The target is an HPt domain-containing protein from Chlorobiaceae.

Target sequence: MKHWLKKDRTGEQESHHSESSGHSLQVFNYNDFLDRVMGDKELAMSILEEFTELIGQHAEKLRQAVESGDHETVRQIGHMIKGESGNISAPALYESAYAMEKSGKTQDRAEQQALLPTLLENIETLKKVIRETVQKRSR

Starting nanobody: QLQLVESGGGLVQAGGSMRLSCAASGFKLKDVIGWHRQAPGKQRELVAKIRGGKTYYDDSVKGRFTISRDNTKNTVYLQMNSLKVEDTAVYYCAAVVLVFVDIDTYWGQGTQVTVSS

Modelled complex:
């Protein structure tokens, strides 16, 4: 189980400053991700680089599946994006991917179409944060 | 099928030495392998890790513990010297394995190390 999921009821990354975003999920928790790889920064950076390539491919396939009404592919790709975002500790994308996965399971195309813009925006935001993190730490 | 098997724990006098072993079966040790420990009432903590030729040691064991690996036996070792009562804990071998979209961590069942004064 993802640690932020266990802590989300009381232990999400909330502080006084996060009150303005206290109900929003964190884009990327680098320290949690680093712990998953035993503090190995070089491995962490390699994984993040591969993730950004992979997530872009999945985003394109998801767009096509939503447009074509392919509910099973929507469920499968939503599930994959959920897993990928969980692996690198990206709660915001995890939750939007989970919602997309559910909409594929319920065969709700209108919901899939409504969720897609937010999910794609979350992907782009995450990729930007990752690139900044990789640039900052690889120096 | 995929497992880490620890051996080598037991009882030792303070100042003594002990060598832990961890053999992987069903997969090759390629990414990160480490030893963690958990003392009674404390959280599990990373003691040592190895990735390729690079090693890391917690400050509490640096200079006393040495992690090494034998690729031909698919095994990692923790040599523990100058043991202290504070080193008493269950020691866990762990491996991080990268598979396509997953970061999988495998854990051994742990081996008790008890250091008596």

All structures and binding effects here are computed predictions, not measurements.

The starting nanobody is the first reference, the best design so far. With R51Y (numbered sequentially along the chain), its predicted hold on the target loosens. R51, in CDR2, lies against target residues D40, E42 and L43 and forms salt bridges with the acidic pair. The variant cannot be placed reliably on the target, plausibly because a neutral tyrosine cannot replace arginine's positive charge.

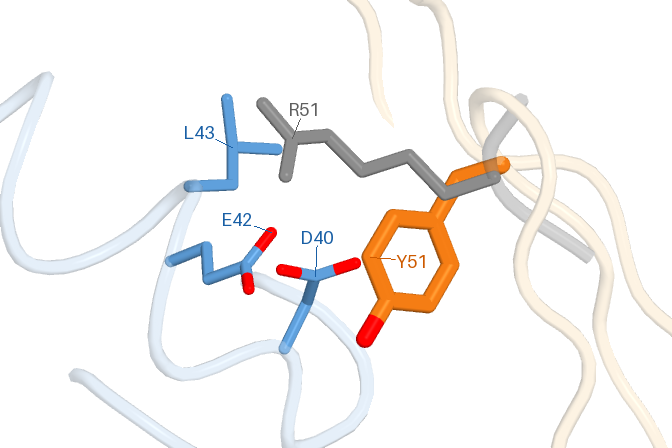
R51Y laid onto the reference pose, with the old side chain in gray, the new one in orange and target residues D40, E42 and L43 in blue. Only one of the repeated predictions is pictured each time, with dashes for its possible hydrogen bonds; the description keeps to bonds found in a majority of the models.

Following V96I in CDR3, the modeled complex is about equally stable. Valine rests against the target's V37 and M38, and isoleucine keeps the same partners. This hydrophobic patch seems to have room for an extra carbon without rewarding it, so the reference keeps V96.

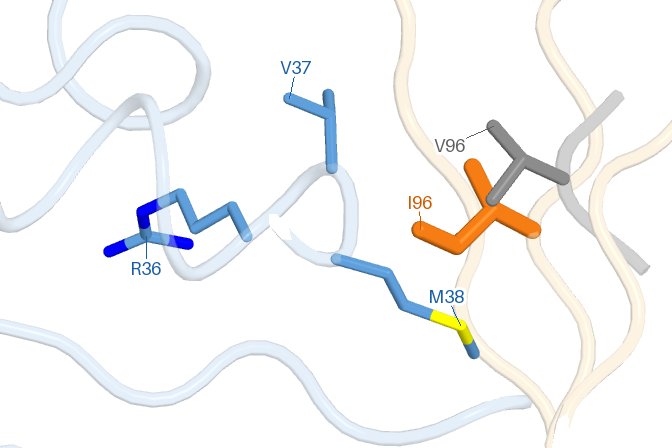
V96I beside target residues R36, V37 and M38.

Versus the reference, V97T is predicted to bind about equally well. Neither valine nor the similarly shaped, more polar threonine makes lasting contact with the target from this CDR3 position. Elsewhere, binder K49 loses its hydrogen bond to the backbone of target M38, and binder R51 its salt bridge with E42, at no evident cost. The substitution is not kept.

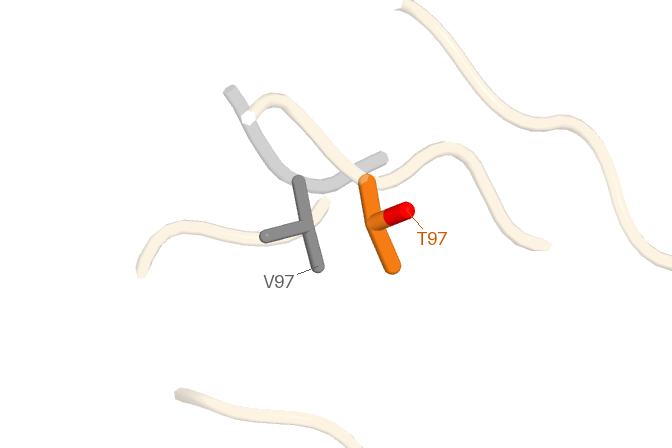
V97T, with no target residue near enough to draw.

With R51P, the binder's modeled grip weakens. No dependable bound structure emerges, so the new contacts are unknown. Proline cannot reproduce arginine's salt bridges to target D40 and E42, and it also constrains the backbone. Since tyrosine and proline both do worse, the simplest inference is that the long, positive side chain matters. R51 stays.

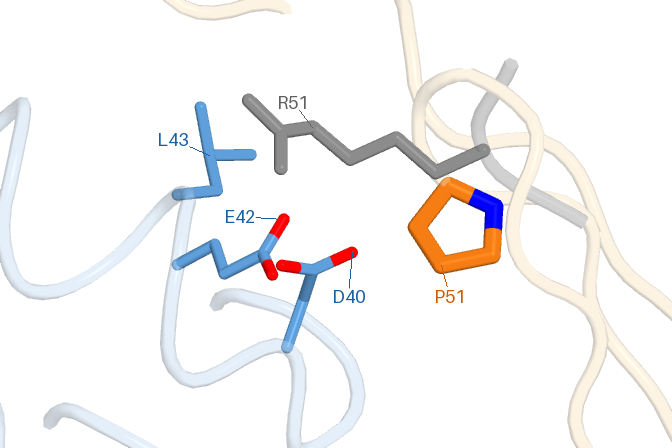
R51P laid onto the reference pose, near target residues D40, E42 and L43.

Following V101Y in CDR3, the complex is expected to be about as stable as before. Valine sits against target E84 and makes a backbone hydrogen bond to N87, whereas tyrosine only grazes the target's M80, E84 and N87. The contacts do not explain why this lighter engagement comes out even. The reference retains valine.

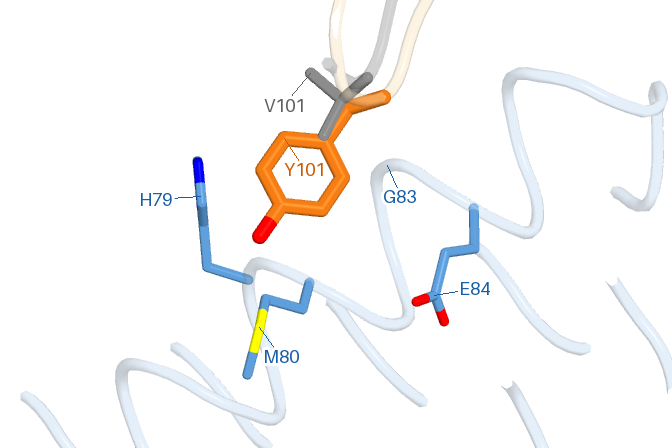
V101Y with the old binder laid onto the new pose, near target residues H79, M80, G83 and E84.

Versus the reference, a variant combining A95F and I103L in CDR3 is predicted to bind worse. Beforehand, A95 just brushes target M38, while I103 leans on target F33 and N87. Afterward, the binder's placement is uncertain. A phenyl ring might crowd the space around M38, or leucine's different branching might fit poorly, but the effects cannot be separated. Neither substitution is kept.

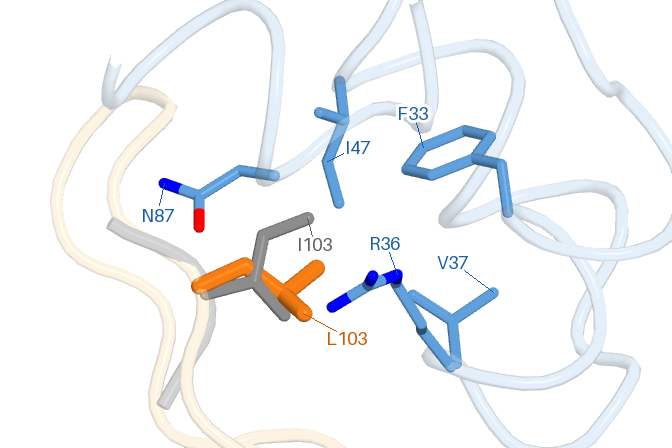
I103L among target residues F33, R36, V37, I47 and N87.

With G34I in CDR1, the computed hold on the target loosens. Glycine makes only glancing contact with target M38, which is also met by the binder's V32, H36 and V96. The variant has no trustworthy pose, but a branched side chain could well take up space that the methionine needs. Glycine remains.

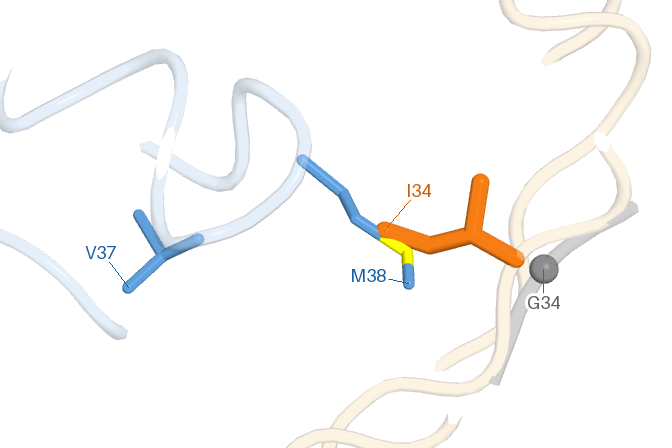
G34I laid onto the reference pose, beside target residues V37 and M38.

Following G34I together with D102E, the predicted complex is less stable. In the reference, G34 lightly touches target M38 and D102, in CDR3, lightly touches target N87. The variant again lacks a reliable placement. G34I is unfavorable by itself and could account for the result, so little can be said about the longer acid at 102. Both are set aside.

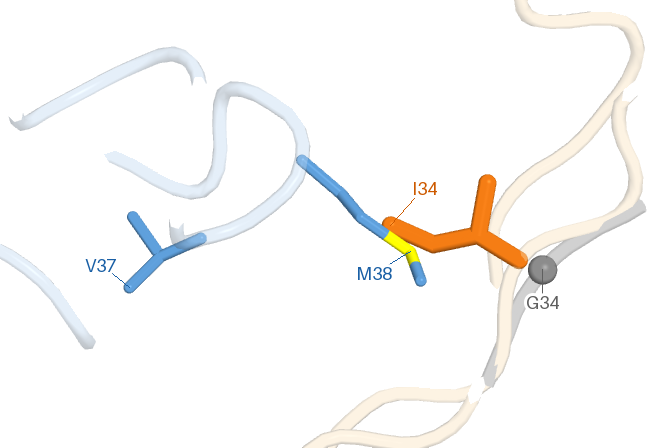
G34I in the paired variant, laid onto the reference pose near target residues V37 and M38.

Versus the reference, V32Y with K49E is expected to bind worse. V32, in CDR1, contacts target M38 and D40, and K49, in CDR2, hydrogen-bonds to the M38 backbone. How the variant would sit is unclear. Glutamate cannot donate that bond and may repel D40, while tyrosine may be too bulky for this target loop. Either could be responsible, and neither is carried forward.

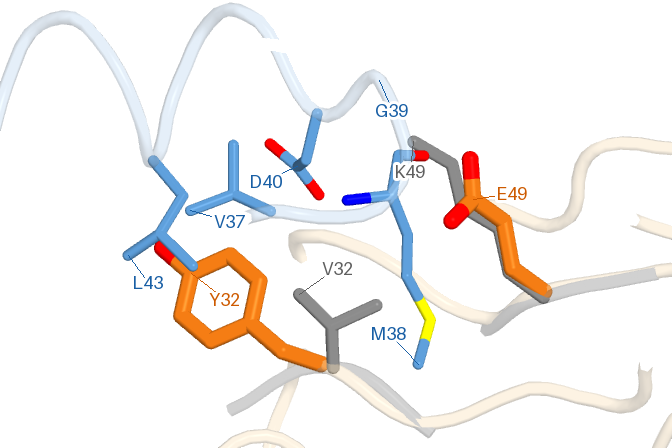
V32Y and K49E laid onto the reference pose, with target residues V37, M38, G39, D40 and L43.

With F100G in CDR3, the predicted hold tightens. Phenylalanine has no consistent partner on the target, and glycine only skims target E50, which hardly explains the gain. Removing an unused ring, or adding glycine's backbone freedom, may let the loop settle more comfortably. This variant becomes the reference.

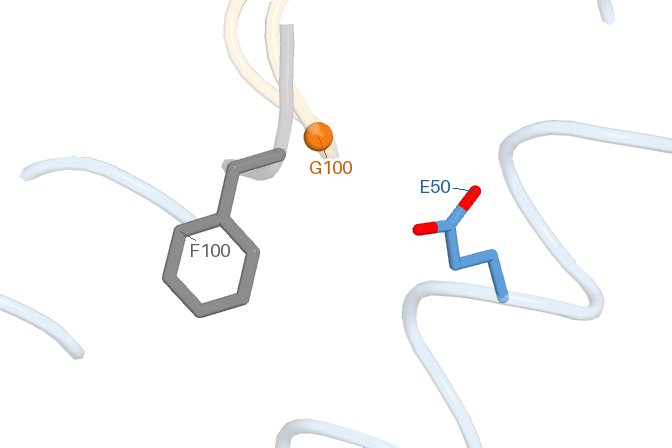
F100G near target residue E50.

Following L98V, also in CDR3, the modeled complex is far more stable. Both leucine and valine nestle against L43 and I47 on a target helix, so the partners alone do not explain such a large effect. Perhaps the shorter side chain lets the loop approach more closely while preserving the hydrophobic contact. The reference now carries F100G and L98V.

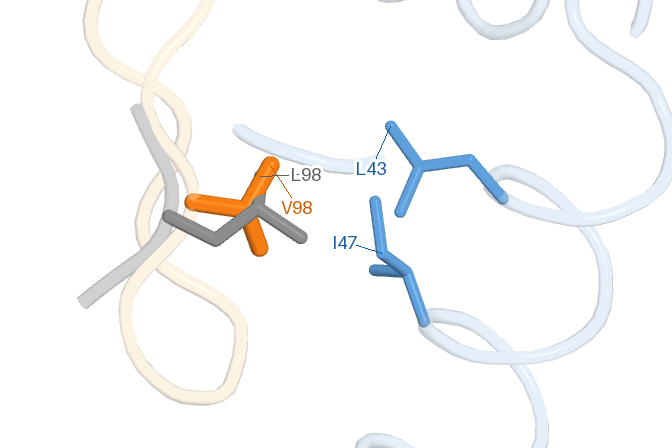
L98V against target residues L43 and I47.

Versus this reference, D104N in CDR3 is predicted to bind about as well. Aspartate forms a salt bridge with target K7, while neutral asparagine finds no regular partner. Binder V101 and I103 also lose contacts with target N87, and binder W107 parts from target R9. The even outcome suggests that the K7 bridge is dispensable, though the substitution is not adopted.

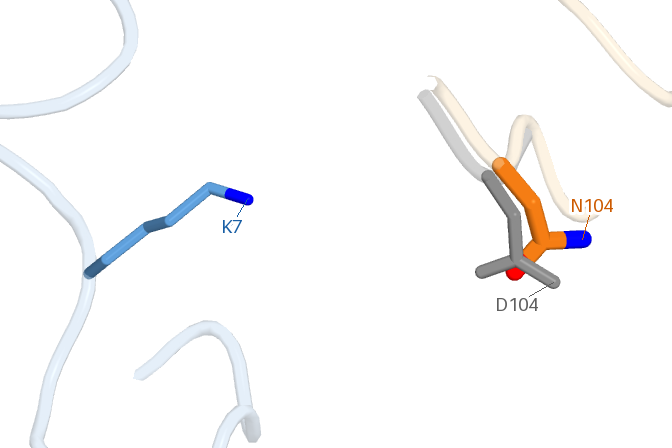
D104N near target residue K7.

With I33V in CDR1, the computed hold is essentially unchanged. Either side chain has only marginal contact with target M38, so trimming a carbon probably removes little from the interface. The contact between binder W107 and target R9 again disappears without an apparent penalty. I33 stays in the reference.

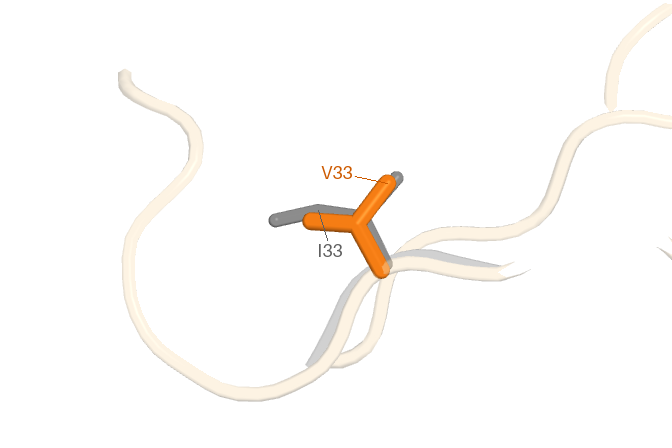
I33V, with no target residue within drawing distance.

Following V98Y and D104Y together, the complex is predicted to be far less stable. Y98 still meets target L43 and I47, but Y104 gives up the salt bridge to target K7, and binder W107 leaves R9. D104N tolerates those same losses, which casts suspicion on bulk at 98, consistent with valine outperforming leucine there. Neither tyrosine is tested alone, however, so the cause stays open. Both are dropped.

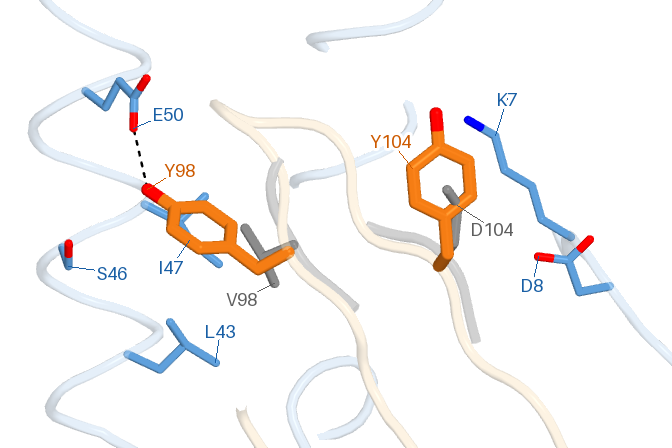
V98Y and D104Y with target residues K7, D8, L43, S46, I47 and E50.

Versus the reference, K54N in CDR2 has about the same predicted affinity. Lysine's salt bridge with target E42 goes, and asparagine makes no persistent contact in its place. Binder I103 and W107 also slip away from target N87 and R9, respectively. K54 may be secondary because the binder's R51 already pairs with E42. The reference is unchanged.

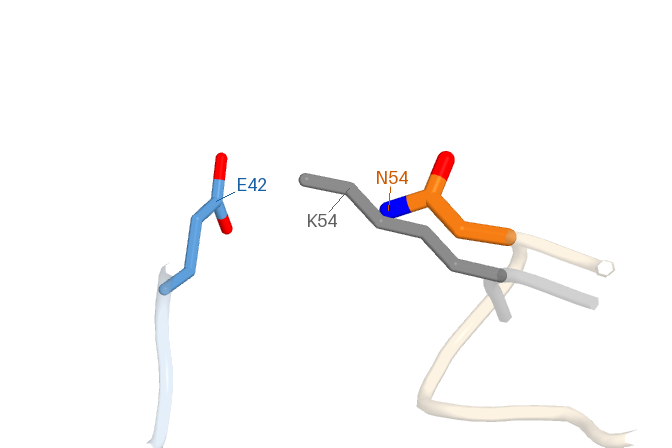
K54N near target residue E42.

With A95G and V96T in CDR3, the binder's modeled hold tightens. Position 95 stays in faint contact with target M38, while position 96 trades packing against V37 and M38 for a light touch on R36 and M38. Binder K49 loses its hydrogen bond to the M38 backbone, and W107 its contact with target R9. These losses do not explain a gain, though a smaller residue and a more polar one might let the binder reseat. The pair shares the credit and joins the reference.

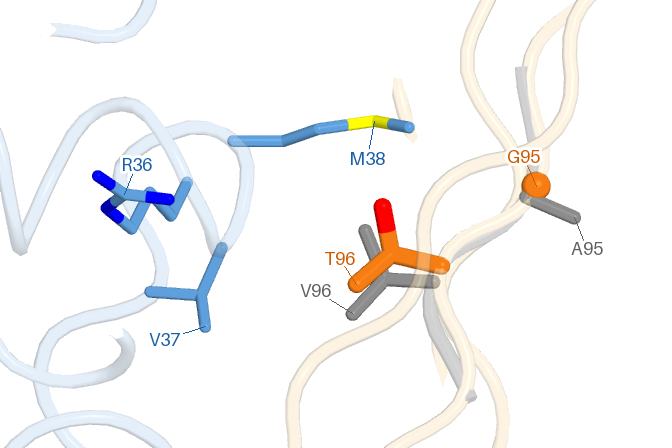
A95G and V96T beside target residues R36, V37 and M38.

Following K49N, the computed complex is less stable. In the current reference, this CDR2 lysine lies along target M38 and D40 and forms a salt bridge with D40. Asparagine keeps the M38 contact and hydrogen-bonds to its backbone, but no longer engages D40. Reach and positive charge appear to be worth more here than that hydrogen bond, and K49 is retained.

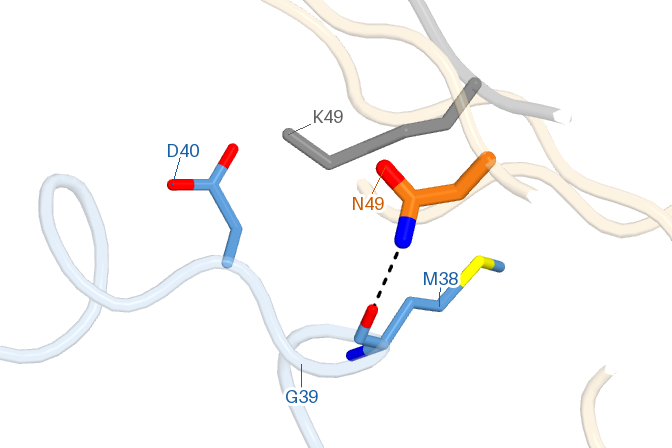
K49N beside target residues M38, G39 and D40.

Versus the reference, I103Y in CDR3 is predicted to bind far worse. Isoleucine fits among target F33, R36, V37 and I47, with a backbone hydrogen bond to N87. Tyrosine still reaches F33, R36 and V37, rests against N87 and bonds to its backbone, but both it and binder V101 lose target I47. The larger, more polar ring may wedge the loop away from this hydrophobic surface. I103 stays.

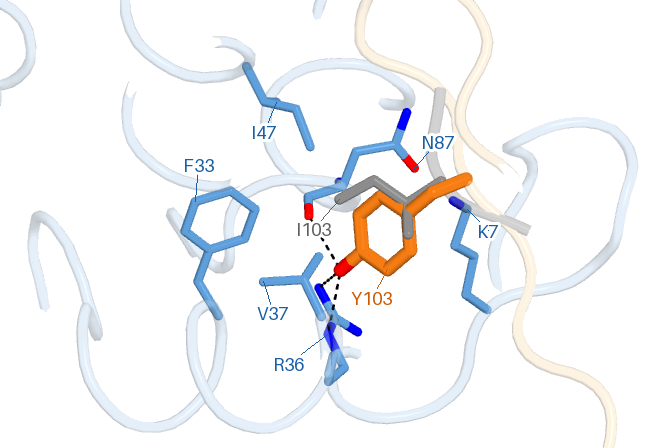
I103Y among target residues K7, F33, R36, V37, I47 and N87.

The best design overall carries A95G, V96T, L98V and F100G, all in CDR3. It is predicted to bind far better than the start, and its interface is modeled with confidence.

Final nanobody: QLQLVESGGGLVQAGGSMRLSCAASGFKLKDVIGWHRQAPGKQRELVAKIRGGKTYYDDSVKGRFTISRDNTKNTVYLQMNSLKVEDTAVYYCAGTVVVGVDIDTYWGQGTQVTVSS

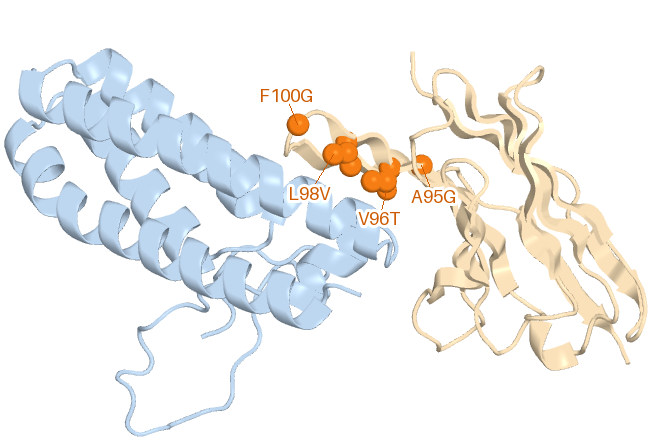
The whole final complex, with the target in pale blue, the binder in pale orange and the side chains that differ from the start as orange spheres.

Against this target, the predictions favor compact hydrophobic side chains in CDR3. Binder V98 covers target L43 and I47, V101 meets I47, E50, F51, L54 and E84, and I103 sits among F33, R36, V37 and I47. Hydrogen bonds from binder positions 101 to 103 tie the loop to target N87. Glycine is preferred to phenylalanine at 100, and G95 with T96 is favored as a pair.

The target's acidic D40 and E42 appear to want long, positive side chains, supplied by the binder's K49 and R51, while the charge at 54 looks optional. Next door, target M38 is cradled by binder V32, H36, L46 and K49, and glycine at 34 probably leaves it room.

The predictions argue against removing the charge at 49 or 51, putting a bulky residue at 34, or placing tyrosine at 103. Aromatic rings at 32, 95, 98 and 104 are also suspect, though each appears only alongside another substitution. No variant that adds an aromatic ring improves predicted binding.